The target is a bacterial DUF7660 domain-containing protein.

Target sequence: MNELNKKVQEIETREDFLCFMRMLINDINNNKWENNTLLNYLEGIEGWVDDMDGYFKNIKDFDALGKIENNQLDWKILAKIFLAATIYE

Starting binder: GLEELVRARKELVRKLENGELTEDEAFREVVALLRALKAELRALLAAEEPDEEKIARVRDNIKYLRIAGRKIRYKEIFGVEVQ

Modelled complex:
């Protein structure tokens, strides 16, 4: 989990995202996720996307906040959705 | 049912605001109650004749609990202190 948190902050490119996703896929085999069913994971995605502007505002990531407000994503925001979905209710 | 969940949400929020729970207790109780509220929402949405008033109430309680537990949940997800 700490390695995923460090990696997610470093994402810039499509290739970075794919590397992160390989780490995330491996993580499910080695760690217990709170959202460990397909239904719970999808609900985690929905819940995080609904709440994530609050997160980016709190950490003062105004670039991400601006993109979200303009209905845009980047590879880092997308990766953070997948990471948050492992535990977010 | 729904009234029990609403009472539980109000009590949990009170405990969170008054600092009565450790971080681990707060995280686990927030997650457990959110799961119970979401299960109730799924049941209400699955009904042949959905009760819109109850659906709105459950959605409101989920929202209030998410707000009250925000700091702990961001810390648990990303390992960063927020606020």
């Amino acid at each position: 989990m700490n390695e995923l948190n460090k990696k997610v902050q470093e994402i810039e490119t499509r290739e970075d995202f794919l590397c992160f996703m390989r780490m995330l896929i491996n993580d499910i085999n080695n760690n217990k996720w709170e959202n460990n069913t397909l239904l719970n994971y999808l609900e985690g995605i929905e819940g995080w996307v609904d709440d994530m502007d609050g997160y980016f505002k709190n950490i003062k990531d105004f670039d991400a906040l601006g993109k979200i407000e303009n209905n845009q994503l980047d590879w880092k925001i997308l990766a953070k959705i997948f990471l948050a979905a492992t535990i977010y209710e | 049912g729904l009234e029990e969940l609403v009472r539980a949400r109000k009590e949990l929020v009170r405990k969170l605001e008054n600092g009565e729970l450790t971080e681990d207790e707060a995280f686990r109780e927030v997650v457990a109650l959110l799961r119970a509220l979401k299960a109730e929402l799924r049941a209400l949405l699955a009904a042949e004749e959905p009760d819109e008033e109850k659906i709105a109430r459950v959605r409101d309680n989920i929202k209030y609990l998410r707000i009250a537990g925000r700091k702990i949940r961001y810390k648990e997800i990303f390992g960063v202190e927020v606020q």

All structures and effects on binding described here are computed predictions, not laboratory measurements.

## Candidate 1

Problem: What does p.Tyr74Arg + p.Gly79Glu, in the binder's helix 3 and the following loop, do?

Solution: By the model, binding is about as likely as before. Neither design can be placed reliably on the target, so there are no contacts to compare. The starting design remains the baseline.

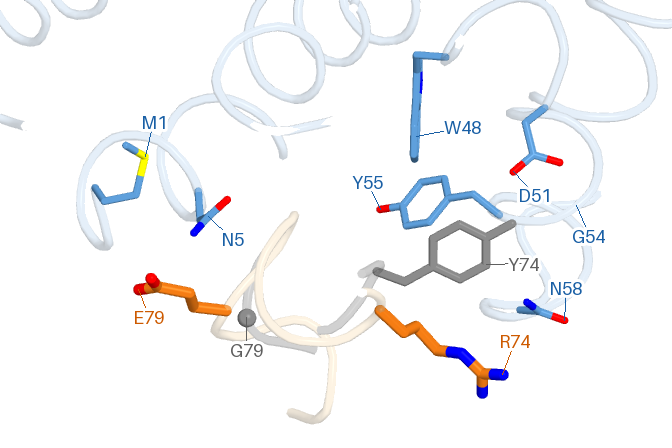
Binder mutations p.Tyr74Arg + p.Gly79Glu, with old side chains gray, new ones orange, and target residues, including Trp48 and Tyr55, blue. The close-ups each come from a single predicted structure, whose polar contacts are dashed; the description keeps to bonds found in a majority of the models.

## Candidate 2

Problem: How does p.Phe27Met + p.Val31Lys, in the binder's helix 2, fare?

Solution: This candidate is more likely to bind, by the model, and becomes the baseline. A credible complex emerges, with binder Lys31 forming a salt bridge to target Glu34, which valine cannot do. Binder Met27 makes no consistent contact, suggesting that lysine matters more, though neither mutation is tested alone.

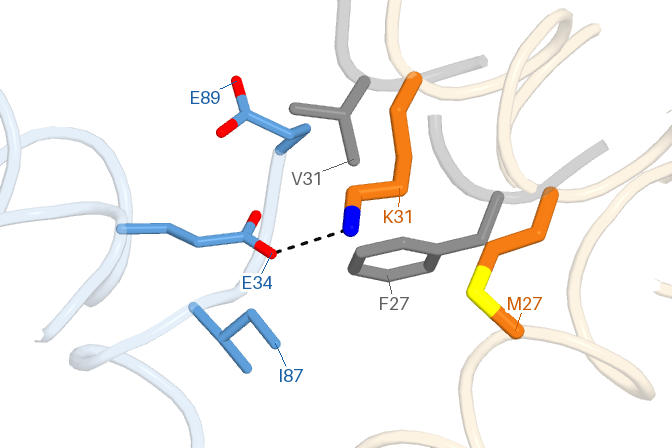
Binder p.Phe27Met + p.Val31Lys with target Glu34, Ile87 and Glu89.

## Candidate 3

Problem: What follows from p.Glu76Met in binder helix 3?

Solution: The model finds binding less likely, and the baseline stays. Binder Glu76 rests against target Ile87, close to the similarly charged Glu34. Methionine should ease that repulsion, yet the binder's placement becomes uncertain. The contacts do not explain why.

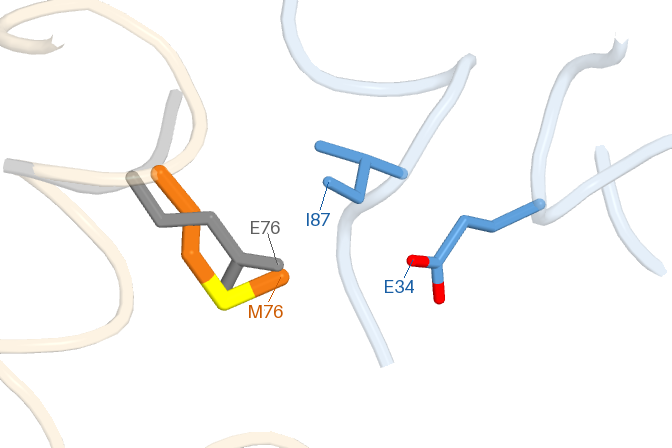
Binder p.Glu76Met with target Glu34 and Ile87.

## Candidate 4

Problem: What happens with p.Arg42Glu + p.Arg70Glu + p.Val82Lys, in the binder's helix 2, helix 3 and terminal loop?

Solution: Binding is predicted to be less likely, so all three are dropped. Binder Arg42 had a hydrogen bond to target Asn40 and a salt bridge to Glu43. Binder Arg70 grazed target Asp51, Asp53 and Gly54, while binder Val82 lay against target Asn58. No reliable complex remains. Glutamates plausibly repel these acidic patches, but the three effects cannot be separated.

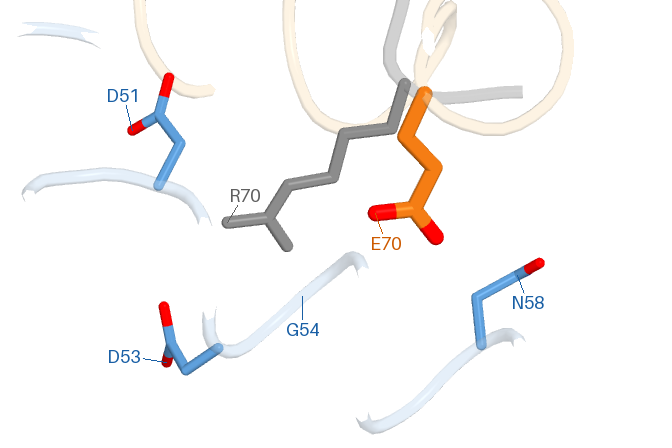
Binder p.Arg70Glu with target Asp51, Asp53, Gly54 and Asn58.

## Candidate 5

Problem: What does p.Arg70His alone do in binder helix 3?

Solution: It leaves the design less likely to bind, by the model, and is discarded. Arginine only brushed target Asp51, Asp53 and Gly54, yet with histidine the model settles on no clear arrangement. The shorter side chain may lack useful reach.

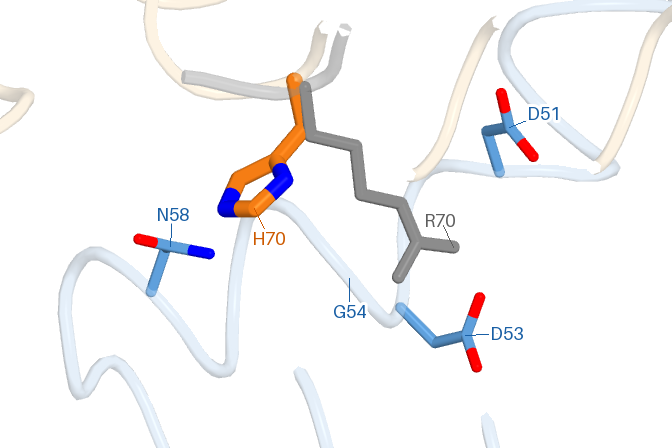
Binder p.Arg70His with target Asp51, Asp53, Gly54 and Asn58.

## Candidate 6

Problem: How does the binder respond to p.Arg70Asn + p.Gln83His, in helix 3 and at the chain's end?

Solution: The predicted chance of binding falls, and the baseline holds. Binder Asn70 exchanges arginine's faint contacts for a hydrogen bond to target Tyr88, while binder position 83 still skims target Asn58. Binder Lys63 gains a salt bridge to target Asp51, but binder Ile77 loses its backbone hydrogen bond to target Asn5. These mixed changes reveal no clear cause.

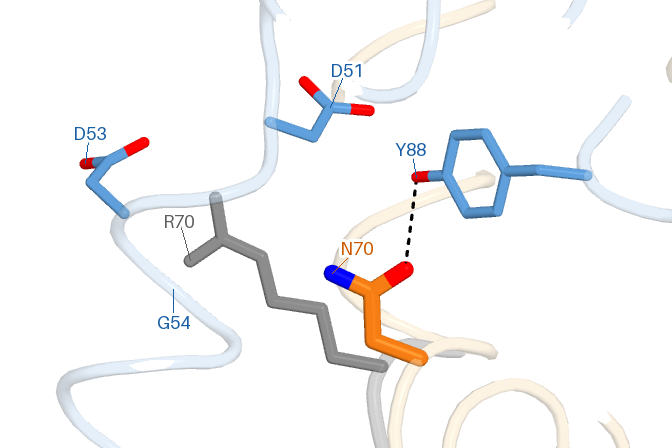
Binder p.Arg70Asn with target Asp51, Asp53, Gly54 and Tyr88.

## Candidate 7

Problem: What is the effect of p.Arg66Gly in binder helix 3?

Solution: By the model, this candidate is far less likely to bind, and it is set aside. Arginine lay against target Tyr88 and hydrogen-bonded to the backbone of target Glu89. With glycine, no dependable complex appears. Losing the side chain probably removes an anchor, and glycine may also loosen the helix.

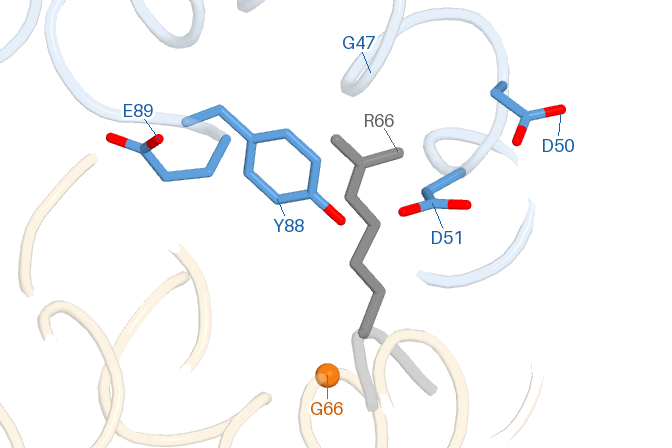
Binder p.Arg66Gly with target Asp50, Asp51, Tyr88 and Glu89.

## Candidate 8

Problem: Where does p.Arg70Leu + p.Val80Gly, in the binder's helix 3 and terminal loop, lead?

Solution: The pair makes binding less likely in the model and is not kept. Binder Val80 only grazed target Tyr55 and Ile59, and binder Arg70's contacts were similarly light, yet the placement turns unreliable. Lost charge or a floppier loop could contribute.

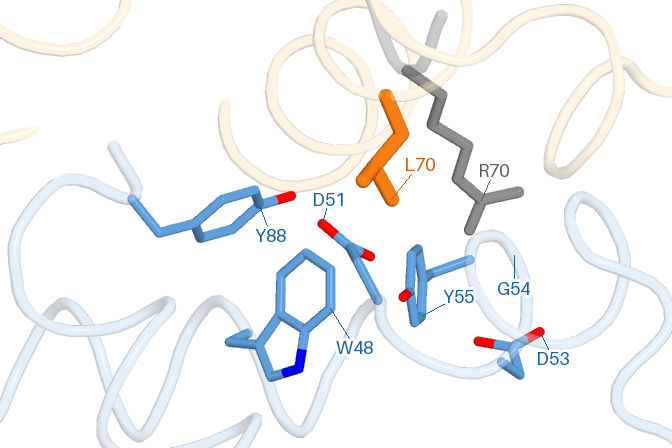
Binder p.Arg70Leu, overlaid on the baseline's pose, with target Asp51, Asp53 and Tyr55.

## Candidate 9

Problem: What does p.Arg73Phe do in binder helix 3?

Solution: Binding becomes more likely, by the model, giving a new baseline. Arginine hydrogen-bonded to the backbone of target Ile87, whereas phenylalanine nestles against target Ile87, Tyr88 and Glu89. Covering this partly hydrophobic patch with a ring appears to be worth more than the polar bond.

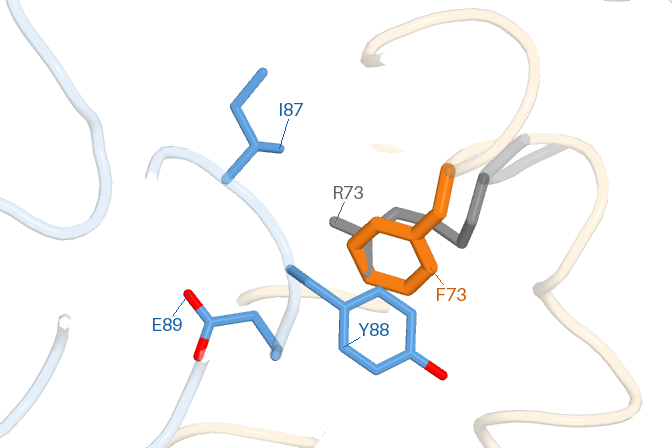
Binder p.Arg73Phe with target Ile87, Tyr88 and Glu89.

## Candidate 10

Problem: How does p.Lys38Gln + p.Ile77Tyr, in binder helices 2 and 3, turn out?

Solution: The model rates it far less likely to bind, so the baseline stands. Binder Lys38 formed salt bridges with target Glu43 and Glu89; neutral glutamine merely brushes the latter. Binder Ile77 fitted against target Leu83, Ala84, Ile87 and Tyr88; of these, tyrosine retains only Ile87. Lost charge pairing, a poorer fit or both may be responsible.

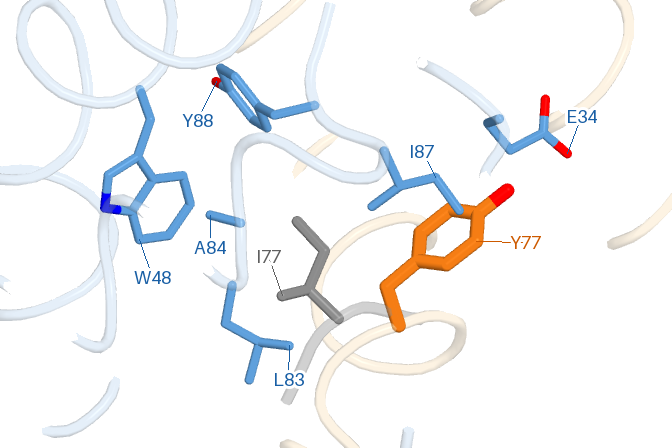
Binder p.Ile77Tyr with target Leu83, Ala84, Ile87 and Tyr88.

## Candidate 11

Problem: What comes of p.Lys38Arg + p.Gly69Ala, in binder helices 2 and 3?

Solution: This design is far more likely to bind, by the model, and both mutations join the baseline. Binder Arg38 keeps the salt bridge to target Glu89, shifts the other from Glu43 to Glu46, and hydrogen-bonds to Glu43's backbone. Binder Lys31 trades its bridge to target Glu34 for hydrogen bonds to target Asn35 and Ile87's backbone.

Arginine's broad charged tip may suit this acidic cluster. Binder position 69 has no lasting target contact either way, but alanine may steady the helix, so the credit cannot be divided.

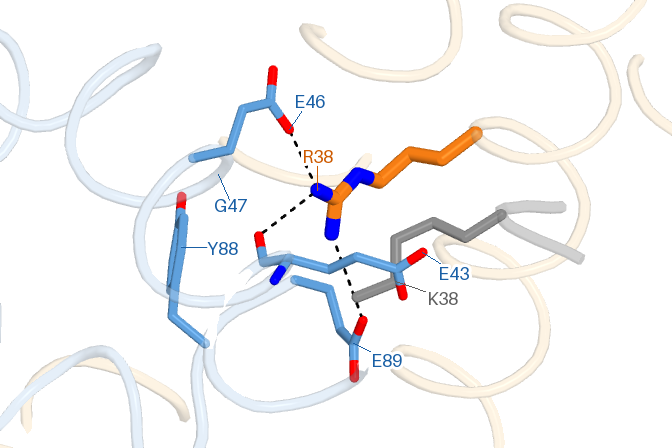
Binder p.Lys38Arg with target Glu43, Glu46 and Glu89.

## Candidate 12

Problem: What happens with p.Tyr74Asp in binder helix 3?

Solution: Predicted binding becomes far less likely, and tyrosine stays. It lay against target Trp48, Tyr55 and Asn58 and hydrogen-bonded to Tyr55's backbone. Aspartate touches Tyr55 and bonds to Asn58 but loses Trp48. A small charged group seems a poor cover for this aromatic surface.

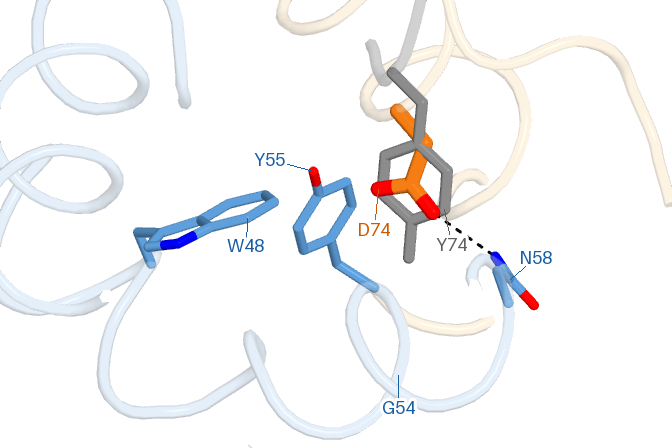
Binder p.Tyr74Asp with target Trp48, Tyr55 and Asn58.

## Candidate 13

Problem: How does p.Ile77Val in binder helix 3 compare with the baseline?

Solution: It is far less likely to bind, by the model, and is dropped. Valine still meets target Leu83, Ala84 and Ile87 and adds a backbone hydrogen bond to target Asn5, but no longer reaches target Tyr88. Binder Phe73 also loses contact with target Ile87. Isoleucine's extra carbon apparently completes a snug fit.

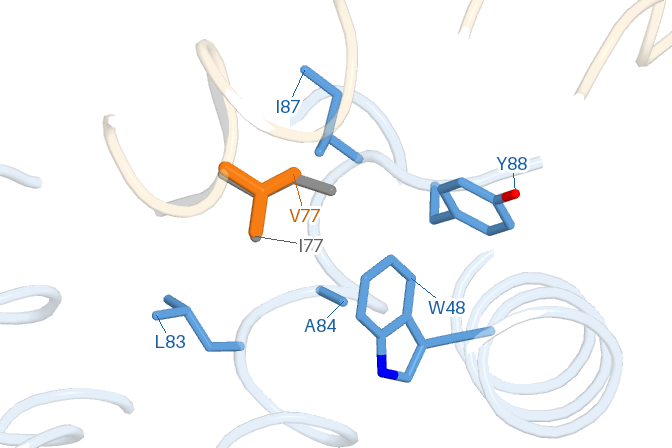
Binder p.Ile77Val with target Leu83, Ala84, Ile87 and Tyr88.

## Candidate 14

Problem: What follows from p.Glu76Lys in binder helix 3?

Solution: The model judges binding more likely, and lysine enters the baseline. Glutamate only skimmed target Ile87, whereas lysine lies against it. Positive charge may also suit nearby target Glu34, although no salt bridge appears. Methionine's setback on an earlier baseline suggests that removing the negative charge is not enough.

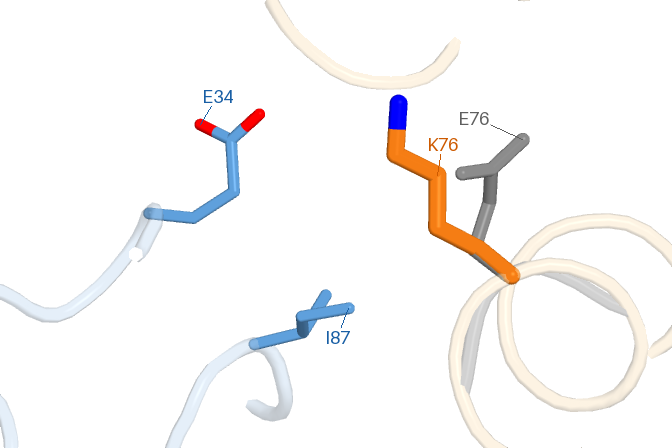
Binder p.Glu76Lys with target Glu34 and Ile87.

## Candidate 15

Problem: What does p.Met27Phe + p.Tyr64Lys + p.Arg70Met, across binder helices 2 and 3, do?

Solution: Together they make binding more likely, by the model, and all are carried forward. Restored binder Phe27 touches target Glu34 as well as Ile87. Binder Met70 settles against target Asn58, which arginine only grazed, while binder position 64 still has no consistent partner. Elsewhere, binder Arg38 swaps its salt bridge with target Glu89 for a hydrogen bond to that residue's backbone, and binder Lys76 loses target Ile87. Closer packing may explain the gain, but no mutation is isolated.

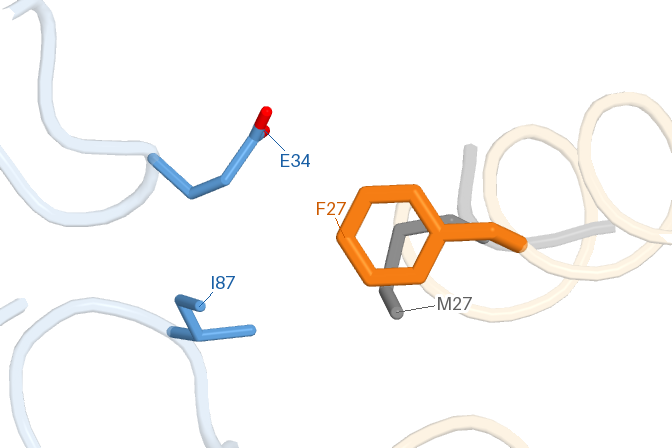
Binder p.Met27Phe with target Glu34 and Ile87.

## Candidate 16

Problem: How does p.Ile62Thr + p.Arg66Tyr, in binder helix 3, fare?

Solution: By the model, binding is far less likely, and neither mutation is kept. Binder Arg66 formed salt bridges with target Asp50 and Asp51 while contacting Gly47, Tyr88 and Glu89's backbone. Tyrosine instead leans on target Asp51 and Gly54 and bonds to Tyr55's backbone. Binder position 62 loses a faint contact with target Glu89. Losing arginine is the likelier cause, given the earlier glycine result.

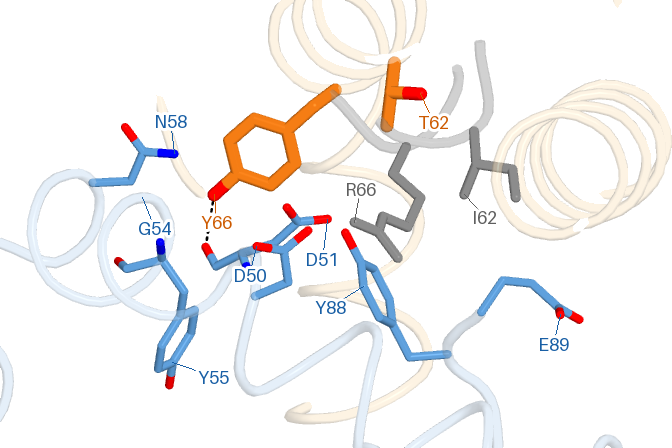
Binder p.Ile62Thr + p.Arg66Tyr with target Asp50, Asp51, Tyr55 and Glu89.

## What this target wants

Candidate 15 is the best overall, predicted to be far more likely to bind than the starting design.

Final binder: GLEELVRARKELVRKLENGELTEDEAFREVKALLRALRAELRALLAAEEPDEEKIARVRDNIKKLRIAAMKIFYKKIFGVEVQ

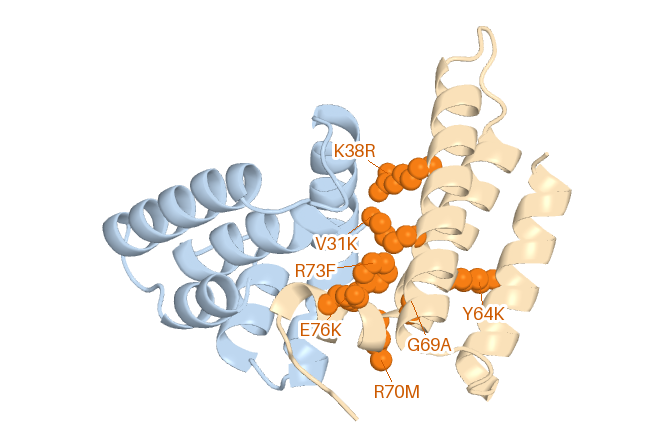
The final complex, with the target pale blue, the binder pale orange, and side chains that differ from the start as orange spheres.

The predictions favor long, positive side chains facing the target's acids. Binder Lys31 and Arg35 pair with target Glu89, binder Arg38 and Arg42 with target Glu46 and Glu43, and binder Lys63 and Arg66 with target Asp50 and Asp51.

They also favor a closely fitted hydrophobic patch: aromatic binder Phe73 on target Ile87 and Tyr88, binder Tyr74 and Phe78 on target Trp48 and Tyr55, and binder Ile77 against target Leu83, Ala84, Ile87 and Tyr88. At the binder's margins, they lean toward lysine at 76 and a long, flexible side chain at 70.

They argue against replacing binder Arg66, resizing Ile77, exchanging Tyr74 for a small acid, or pointing negative charges at the target's acidic patches.